Mutating a Nanobody Against a BrnT Family Toxin

The target is a BrnT family toxin from Gemmatimonadota: MAILPDYFPDLEGFQWDAGNQAKNWDGHQVASGEIEQSFFNRPVIVAADRKHSRVEARHYLLGRSNEGRELTITFTIRGRLIRPIMARPMSRRERREYAQRKAVEAEGT

The starting nanobody, numbered sequentially along its chain, is: QVQLVESGGGLVQAGGSLRLSCAASGIVFFLAKMGWYRQAPGKERELVAGIDYLGDSTYYADSVKGRFTISRDNAKNTVYLQMNSLKPEDTAVYYCAARITIRGRKDYWGQGTQVTVSS

Predicted starting complex, target first:
Amino acid sequence: MAILPDYFPDLEGFQWDAGNQAKNWDGHQVASGEIEQSFFNRPVIVAADRKHSRVEARHYLLGRSNEGRELTITFTIRGRLIRPIMARPMSRRERREYAQRKAVEAEGT
Amino acid sequence: QVQLVESGGGLVQAGGSLRLSCAASGIVFFLAKMGWYRQAPGKERELVAGIDYLGDSTYYADSVKGRFTISRDNAKNTVYLQMNSLKPEDTAVYYCAARITIRGRKDYWGQGTQVTVSS
């Protein structure tokens, strides 16, 4: 079976430093572990963050922690690492969108 | 269960266009690098086009540069291949492929869709 060439850097993990780690805890009580979990618990909705993409491409993610906390996460990719920028609980509109995606994936084959 | 489902193949005259789609399920789509491969009878499967996680970087085989365009829509979990100026040499089964490397390398393939370009 043919294997994809590795011409793009492979994602290896997440980038955390003082600039982004404590800020999300202090602002919204979102731990770095909850943020990382949200990238792996389906469903995951990702879209471009057009308001904040002027200098570095930014995206946001709707996802959930292992304990079920529904989070909105703004992030960028730097080299091989996902860099979370901000995380907060989903808004009412975002929760409705996310719930619809959950229903579709639960009923899909 | 991870599924990659290609659509959009068919018979087209030389000089024509087709747009292939590949819908993904069972994975967190944006974590995957996506590619289109093709295999003509008696030949090895070859990479035709690739696209990174967020669509910022693309790759094309020399034989398709300027004629084919890969794109992805992470909101719809779908990757596309726009094929213009088709030639008989483009006749092949086209396969969608995904690679996820975060938390372990995994590769996934679709079943393929036939593209036939007649003169």

All structures and effects described here are predictions, and none draws on a binding measurement.

Trial 1 takes the starting nanobody as the template and puts glutamate in place of Val28, in CDR1. For binding to the target, this mutation is predicted to be severely detrimental. Valine packs against the target's Phe40, Arg42 and Val44, whereas the variant cannot be placed reliably on the target. Glutamate is longer as well as charged, and probably fits this largely nonpolar spot poorly despite the nearby arginine. Val28 stays.

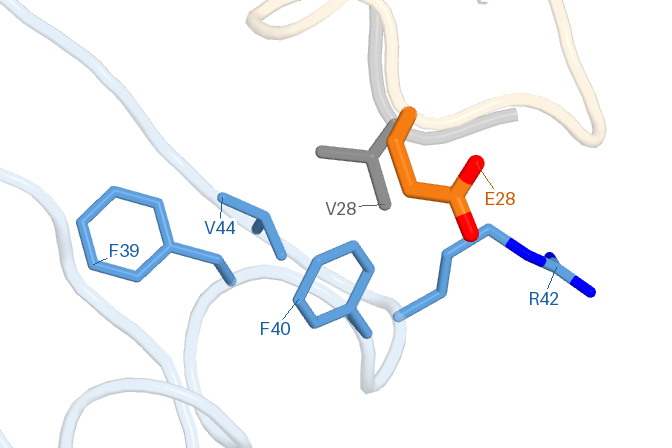
Glutamate in place of Val28, overlaid on the template's pose near target Phe39, Phe40, Arg42 and Val44, with the old side chain gray, the new one orange and the target's residues blue. Each close-up shows one of several predicted models, with close polar atoms joined by dashes; the text counts only contacts that most of the models share.

Trial 2 puts histidine in place of Tyr53, in CDR2. The modelled complex forms about as readily as before. Tyrosine both packs against target Leu11 and hydrogen bonds to its backbone; histidine keeps only the packing. A smaller polar ring therefore seems able to serve without that bond. With nothing gained, the template keeps tyrosine.

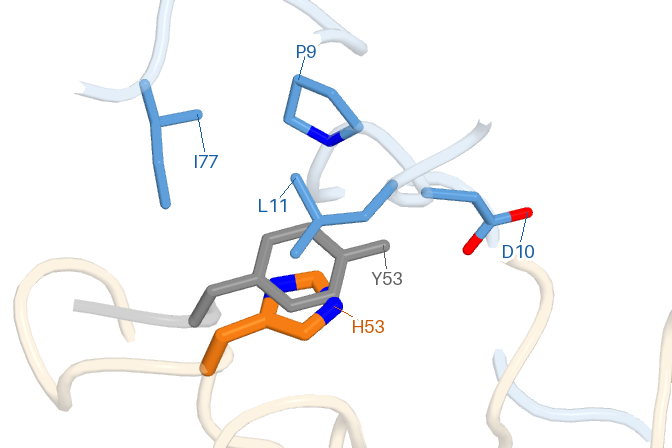
Histidine in place of Tyr53, with target Pro9, Asp10, Leu11 and Ile77.

Trial 3 combines asparagine in place of Gly35, in CDR1, with leucine in place of Tyr59, in CDR2. Predicted binding is essentially flat. Gly35 only grazes target Leu4, and asparagine finds no lasting partner. Leu59 keeps tyrosine's contact with target Tyr7 and adds Leu4, while the binder's Leu47, Ala97 and Trp109 lose packing against Tyr7, Leu4 and Met1, respectively. Gains and losses may roughly cancel, and neither mutation is kept.

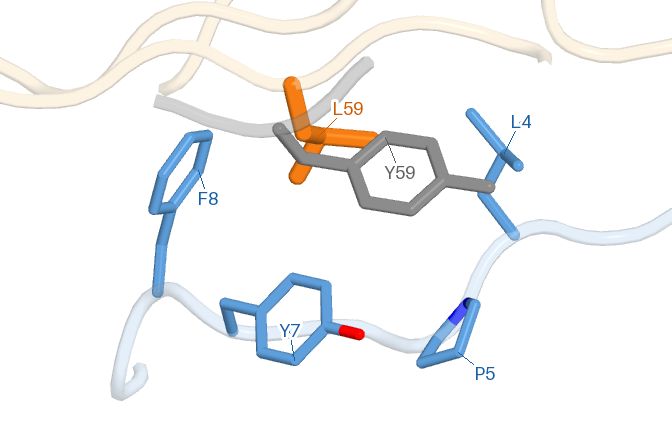
Leucine in place of Tyr59, with target Leu4, Pro5, Tyr7 and Phe8.

Trial 4 puts leucine in place of Ala97 and tryptophan in place of Thr101, both in CDR3. The pair is expected to render the binder far less potent at binding the target. In the template, Ala97 lies against target Leu4, while Thr101 packs on Asp10 and hydrogen bonds to the backbone of Leu11. The variant has no dependable bound arrangement. Both replacements add bulk where small residues already reach the target, so crowding is plausible, though either could be responsible. Both are discarded.

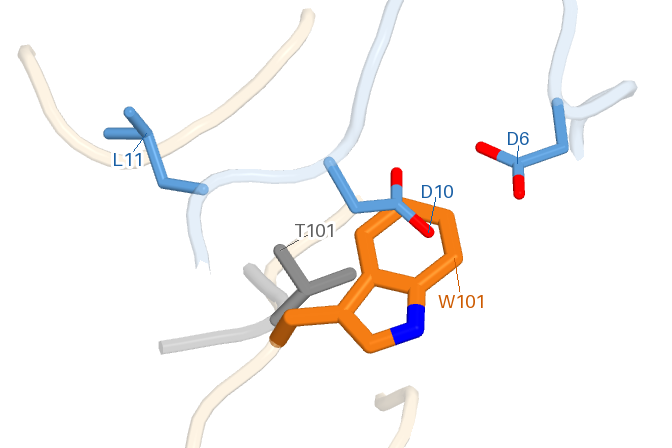
Tryptophan in place of Thr101, overlaid on the template's pose near target Asp6, Asp10 and Leu11.

Trial 5 introduces leucine in place of Phe30, in CDR1, and lysine in place of Arg105, in CDR3. For binding to the target, the combination is predicted to be beneficial. Leucine reaches the same hydrophobic cluster as phenylalanine, the target's Phe39, Val46 and Phe75, so an aromatic ring appears unnecessary there. Lysine gives up arginine's salt bridges to target Asp6 and Asp10 and makes no stable contact of its own.

Contacts also rearrange along the target's N-terminal segment. The binder's Lys33 now packs on Leu4, and its Tyr37 trades packing on Leu4 for packing on Ile3 and a hydrogen bond to the backbone of Ala2. Binder Leu47 and Ala97 let go of Tyr7 and Leu4, respectively. The gain cannot be assigned to either mutation alone, and both enter the template.

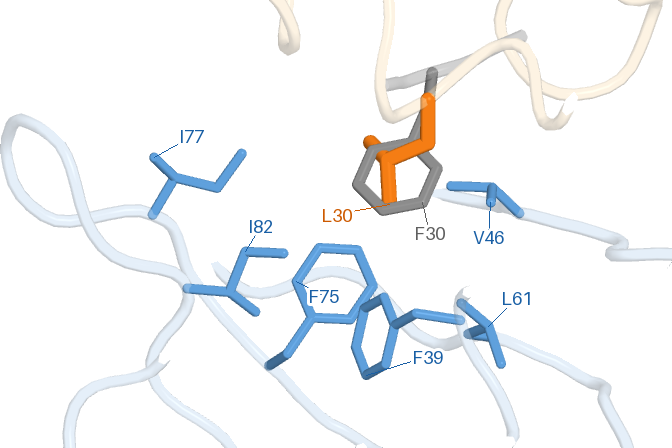
Leucine in place of Phe30, with target Phe39, Val46, Leu61, Phe75, Ile77 and Ile82.

Trial 6 puts phenylalanine in place of Tyr53. The modelled complex forms much less readily. In the current template, tyrosine hydrogen bonds to the backbone of target Leu11 and packs on Leu11 and Ile77. Phenylalanine loses the bond and Ile77, lying instead against Asp10 and Leu11, while binder Arg99 gains a hydrogen bond to the backbone of Leu4. Histidine also lacked the Leu11 bond and was tolerated in the earlier template, so that loss is probably not the whole explanation. The site may prefer a ring with a polar group. Tyr53 remains.

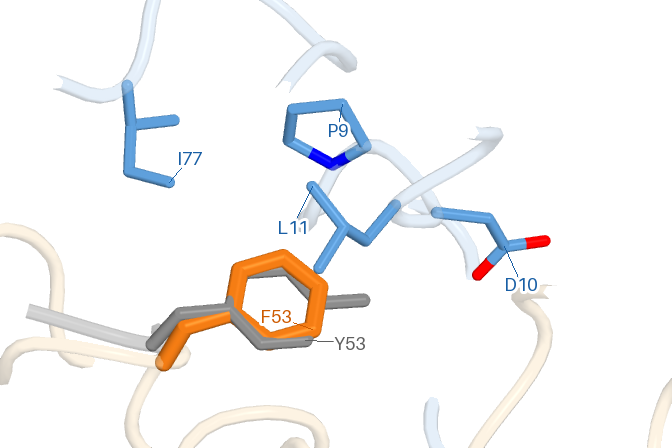
Phenylalanine in place of Tyr53, with target Pro9, Asp10, Leu11 and Ile77.

Trial 7 pairs leucine in place of Ile51, in CDR2, with alanine in place of Arg99, in CDR3. Predicted binding is sharply down. Position 51 has only glancing contact with the target before and after. Arginine hydrogen bonds to the backbone of target Met1 and packs on Ala2 and Ile3, of which alanine retains only Ile3. Binder Tyr37 loses its bond to Ala2 and binder Asn74 its packing on Val46, and a new salt bridge from Lys105 to target Asp10 does not compensate. A looser hold on the target's N-terminus is a reasonable inference, but Leu51 may contribute too. Neither is retained.

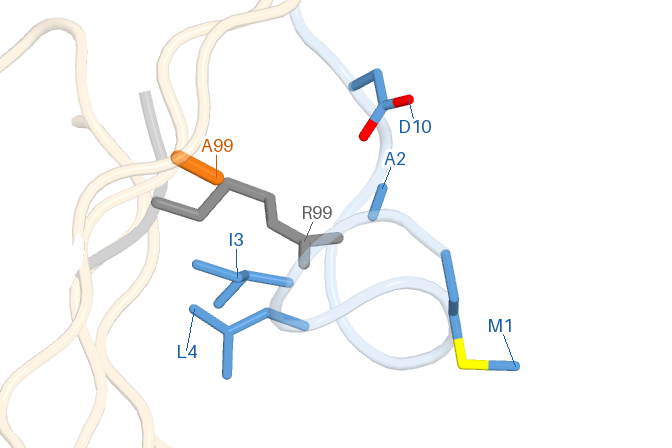
Alanine in place of Arg99, with target Met1, Ala2, Ile3, Leu4 and Asp10.

Trial 8 puts leucine in place of Ala98, in CDR3. This is expected to make the binder much less potent at binding the target. Either side chain merely brushes target Ile3, and the losses occur elsewhere: binder Tyr53, Asn74 and Arg99 stop packing on Ile77, Val46 and Ala2, respectively. Extra bulk at the base of CDR3 may disturb how the binder presents its loops. Alanine is kept.

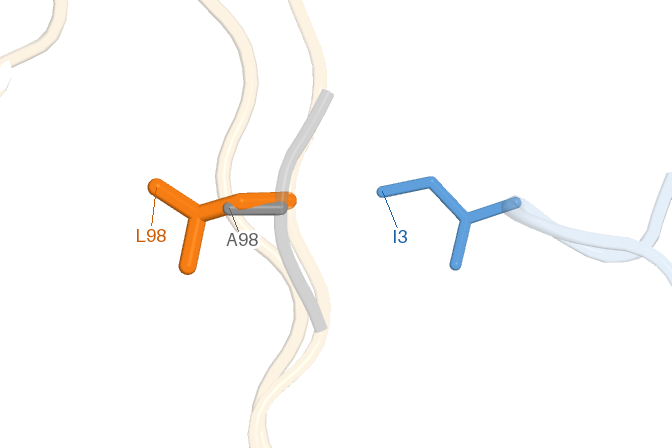
Leucine in place of Ala98, with target Ile3.

Trial 9 puts valine in place of Thr58, in CDR2. For binding to the target, the mutation is predicted to be roughly neutral. The two side chains have nearly the same shape, and each makes only marginal contact with target Phe8. Exchanging a hydroxyl for a methyl group apparently matters little at this edge of the interface. The template is unchanged.

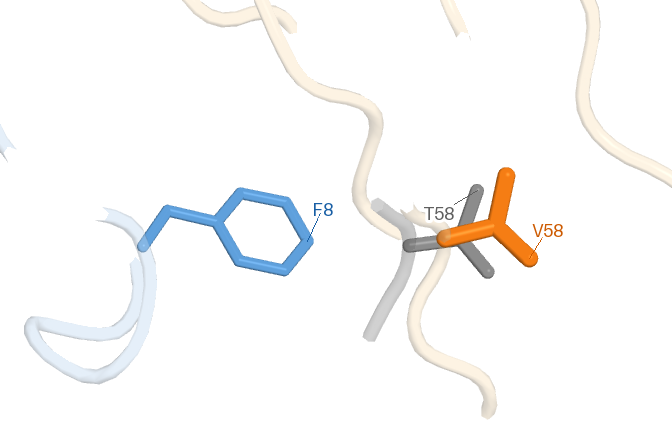
Valine in place of Thr58, with target Phe8.

Trial 10 puts leucine in place of Ile102, in CDR3. The modelled complex forms more readily. Isoleucine packs on target Leu11, Glu12, Gly13 and Phe40; leucine keeps all but Gly13, and binder Arg99 loses its packing on Ala2. The contacts thus offer no direct explanation for the gain. Leucine branches farther from the backbone and may settle more comfortably between Leu11 and Phe40. Leu102 joins Leu30 and Lys105 in the template.

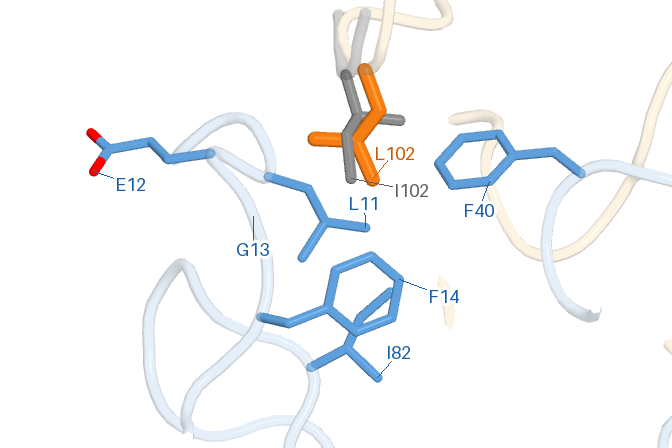
Leucine in place of Ile102, with target Leu11, Glu12, Gly13, Phe14, Phe40 and Ile82.

Trial 11 puts tryptophan in place of Val28. Predicted binding falls steeply. Valine now nestles among the target's Phe39, Phe40, Arg42 and Val44, but with tryptophan no convincing complex emerges. A large indole ring probably overfills this space, however well its hydrophobic character matches the surroundings. Valine stays.

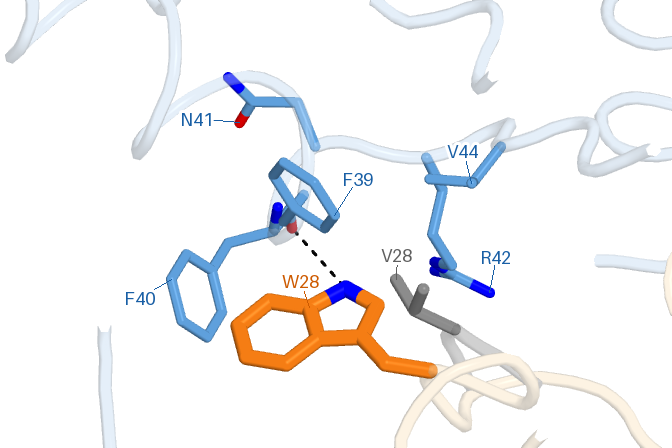
Tryptophan in place of Val28, with target Phe39, Phe40, Asn41, Arg42 and Val44.

Trial 12 puts valine in place of both Tyr59 and Arg99. The pair is expected to leave the binder less potent at binding the target. Tyr59 spans target Pro5, Tyr7 and Phe8, and the shorter valine loses Pro5. Arg99 only skims Met1, Ile3 and Asp10 in this template, whereas Val99 packs on Ile3. Binder Tyr37 gains a hydrogen bond to the backbone of Leu4, and binder Trp109 gains packing on Ile3. Reduced reach at position 59 could outweigh these additions, but the two mutations are not separated. Neither is carried forward.

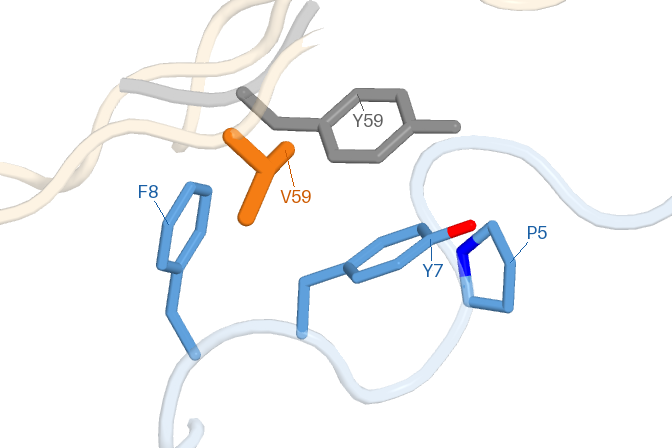
Valine in place of Tyr59, with target Pro5, Tyr7 and Phe8.

Trial 13 combines tryptophan in place of Ile27, in CDR1, with phenylalanine in place of Leu102. For binding to the target, this is predicted to be strongly detrimental. Ile27 has only fleeting contact with target Arg42, while Leu102 packs on Leu11, Glu12 and Phe40. The variant's position on the target is too uncertain to assign contacts. Phenylalanine may be too large for a site that distinguishes leucine from isoleucine, or tryptophan may distort CDR1. Both are dropped.

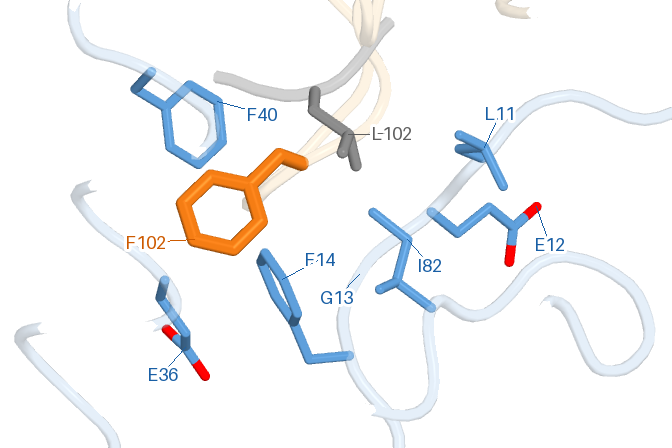
Phenylalanine in place of Leu102, with target Leu11, Glu12, Gly13, Phe14, Glu36, Phe40 and Ile82.

Trial 14 puts lysine in place of both Asp52, in CDR2, and Arg99. The modelled complex forms far less readily. Asp52 lightly touches target Phe8, and Arg99 is only loosely engaged with Met1, Ile3 and Asp10, yet the variant finds no credible binding mode. Such slight contacts do not explain the loss. One possibility is that the short aspartate supports the shape of CDR2, although the change at position 99 may also matter. The template stands.

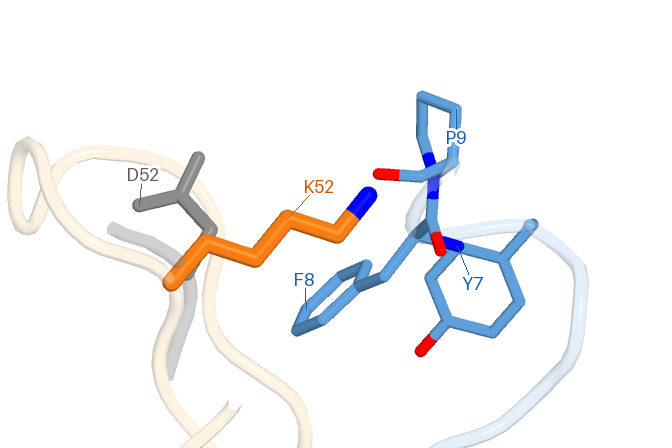
Lysine in place of Asp52, overlaid on the template's pose near target Tyr7, Phe8 and Pro9.

Trial 15 puts isoleucine in place of Val28. Predicted binding is down by a wide margin. Isoleucine is just one methylene group larger, but valine's packing on target Phe39, Phe40, Arg42 and Val44 gives way to no well-defined complex. Glutamate, tryptophan and isoleucine differ greatly in chemistry and are all larger than valine, which suggests a strict size limit here. Val28 is retained.

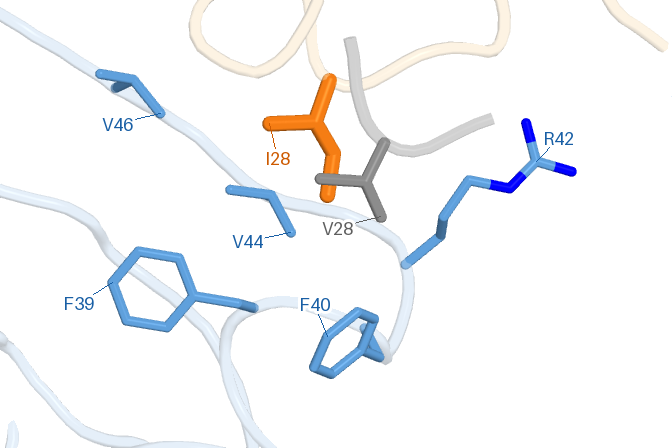
Isoleucine in place of Val28, with target Phe39, Phe40, Arg42, Val44 and Val46.

Trial 16 puts alanine in place of Gly26, in CDR1. The mutation is expected to render the binder far less potent at binding the target. Both residues only graze target Arg42, but other contacts move. Binder Leu30 loses Phe39 and Asn74 loses Val46, while binder Leu31, Leu102 and Trp109 gain Phe39, Gly13 and Ile3, respectively. Glycine permits backbone angles that alanine disfavors, so it may help CDR1 seat Leu30 in the hydrophobic cluster. Glycine stays.

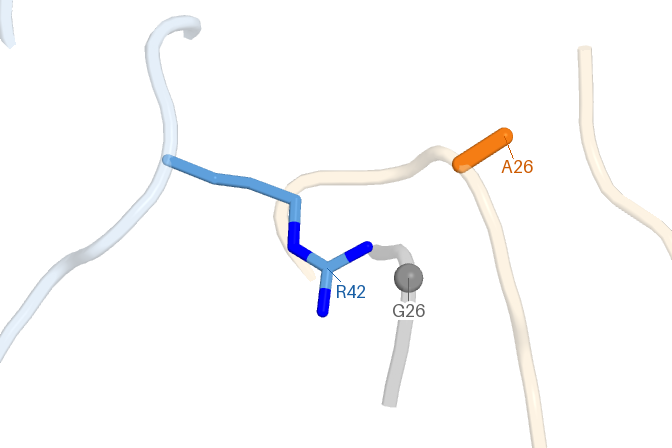
Alanine in place of Gly26, with target Arg42.

Trial 17 introduces phenylalanine in place of Asp52 and lysine in place of Asp56, both in CDR2. For binding to the target, the pair is predicted to be highly detrimental. Asp52 just reaches target Phe8 and Asp56 has no persistent partner, yet the variant cannot be positioned with confidence. As in trial 14, a larger residue at position 52 and the loss of its negative charge might upset the loop, but in both trials a second mutation clouds the cause. Both aspartates remain.

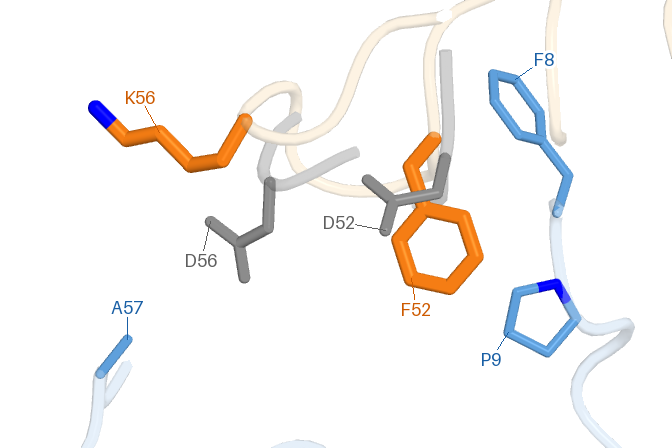
Phenylalanine in place of Asp52 and lysine in place of Asp56, with target Phe8, Pro9 and Ala57.

Trial 18 puts valine in place of Ile27. The modelled complex forms much less readily. Isoleucine's faint contact with target Arg42 disappears, and the binder shifts on the target. So small a contact hardly accounts for the effect. Ile27 may instead brace CDR1 and position its neighbor Val28, a role that could depend on its exact size. The mutation is not kept.

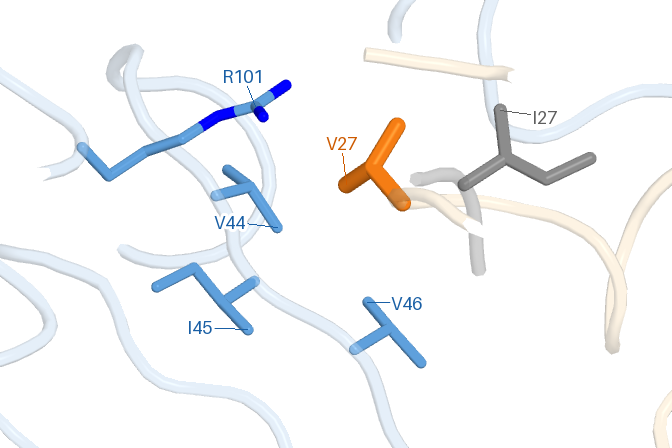
Valine in place of Ile27, with the old binder overlaid on the new pose near target Val44, Ile45, Val46 and Arg101.

The best design overall is the template from trial 10, with leucine in place of Phe30, lysine in place of Arg105 and leucine in place of Ile102. It is predicted to bind better than the starting nanobody, and its modelled interface carries moderate confidence.

Its sequence is: QVQLVESGGGLVQAGGSLRLSCAASGIVFLLAKMGWYRQAPGKERELVAGIDYLGDSTYYADSVKGRFTISRDNAKNTVYLQMNSLKPEDTAVYYCAARITLRGKKDYWGQGTQVTVSS

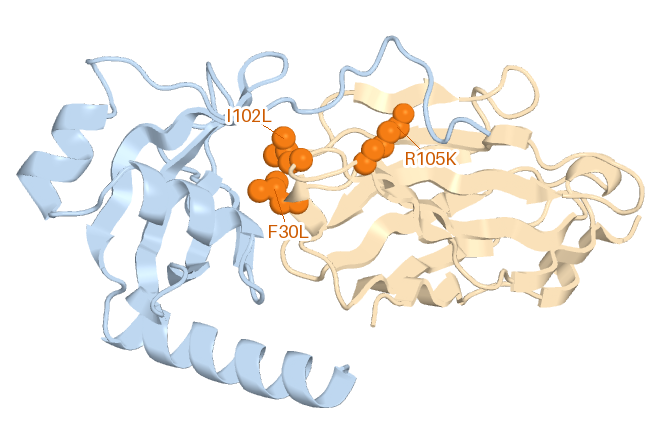
The final complex, with the target pale blue, the binder pale orange and the side chains that differ from the start as orange spheres.

Against this target, the predictions favor closely fitted aliphatic side chains on the hydrophobic surface around its Phe39 and Phe40. The binder does best with valine at position 28, against Phe39, Phe40, Arg42 and Val44, and with leucine at 102, between Leu11 and Phe40. Leucine at 30 suits Phe39, Val46 and Phe75, although it was tested only together with Lys105. Binder Leu31 and Arg103 also cover Phe40, and Leu54 meets His59 and Ile77, but these were never varied.

The target's N-terminal segment appears to call for both packing and polar partners. Binder Tyr53 and Thr101 hydrogen bond to the backbone of Leu11, and position 53 favors a ring bearing a polar group. Binder Lys33 pairs with Asp10 and bonds to the backbone of Phe8, Tyr59 spreads across Pro5, Tyr7 and Phe8, and the framework's Tyr37 and Trp109 hold the tip of the chain. Salt bridges from binder position 105 seem dispensable.

The predictions argue against enlarging the binder's Val28 or Ala98, putting phenylalanine at 53, or altering Gly26 and Ile27, which seem to matter despite scarcely touching the target. On the weaker evidence of paired mutations, they also favor keeping Asp52 and Arg99 and avoiding extra bulk at positions 97, 101 and 102.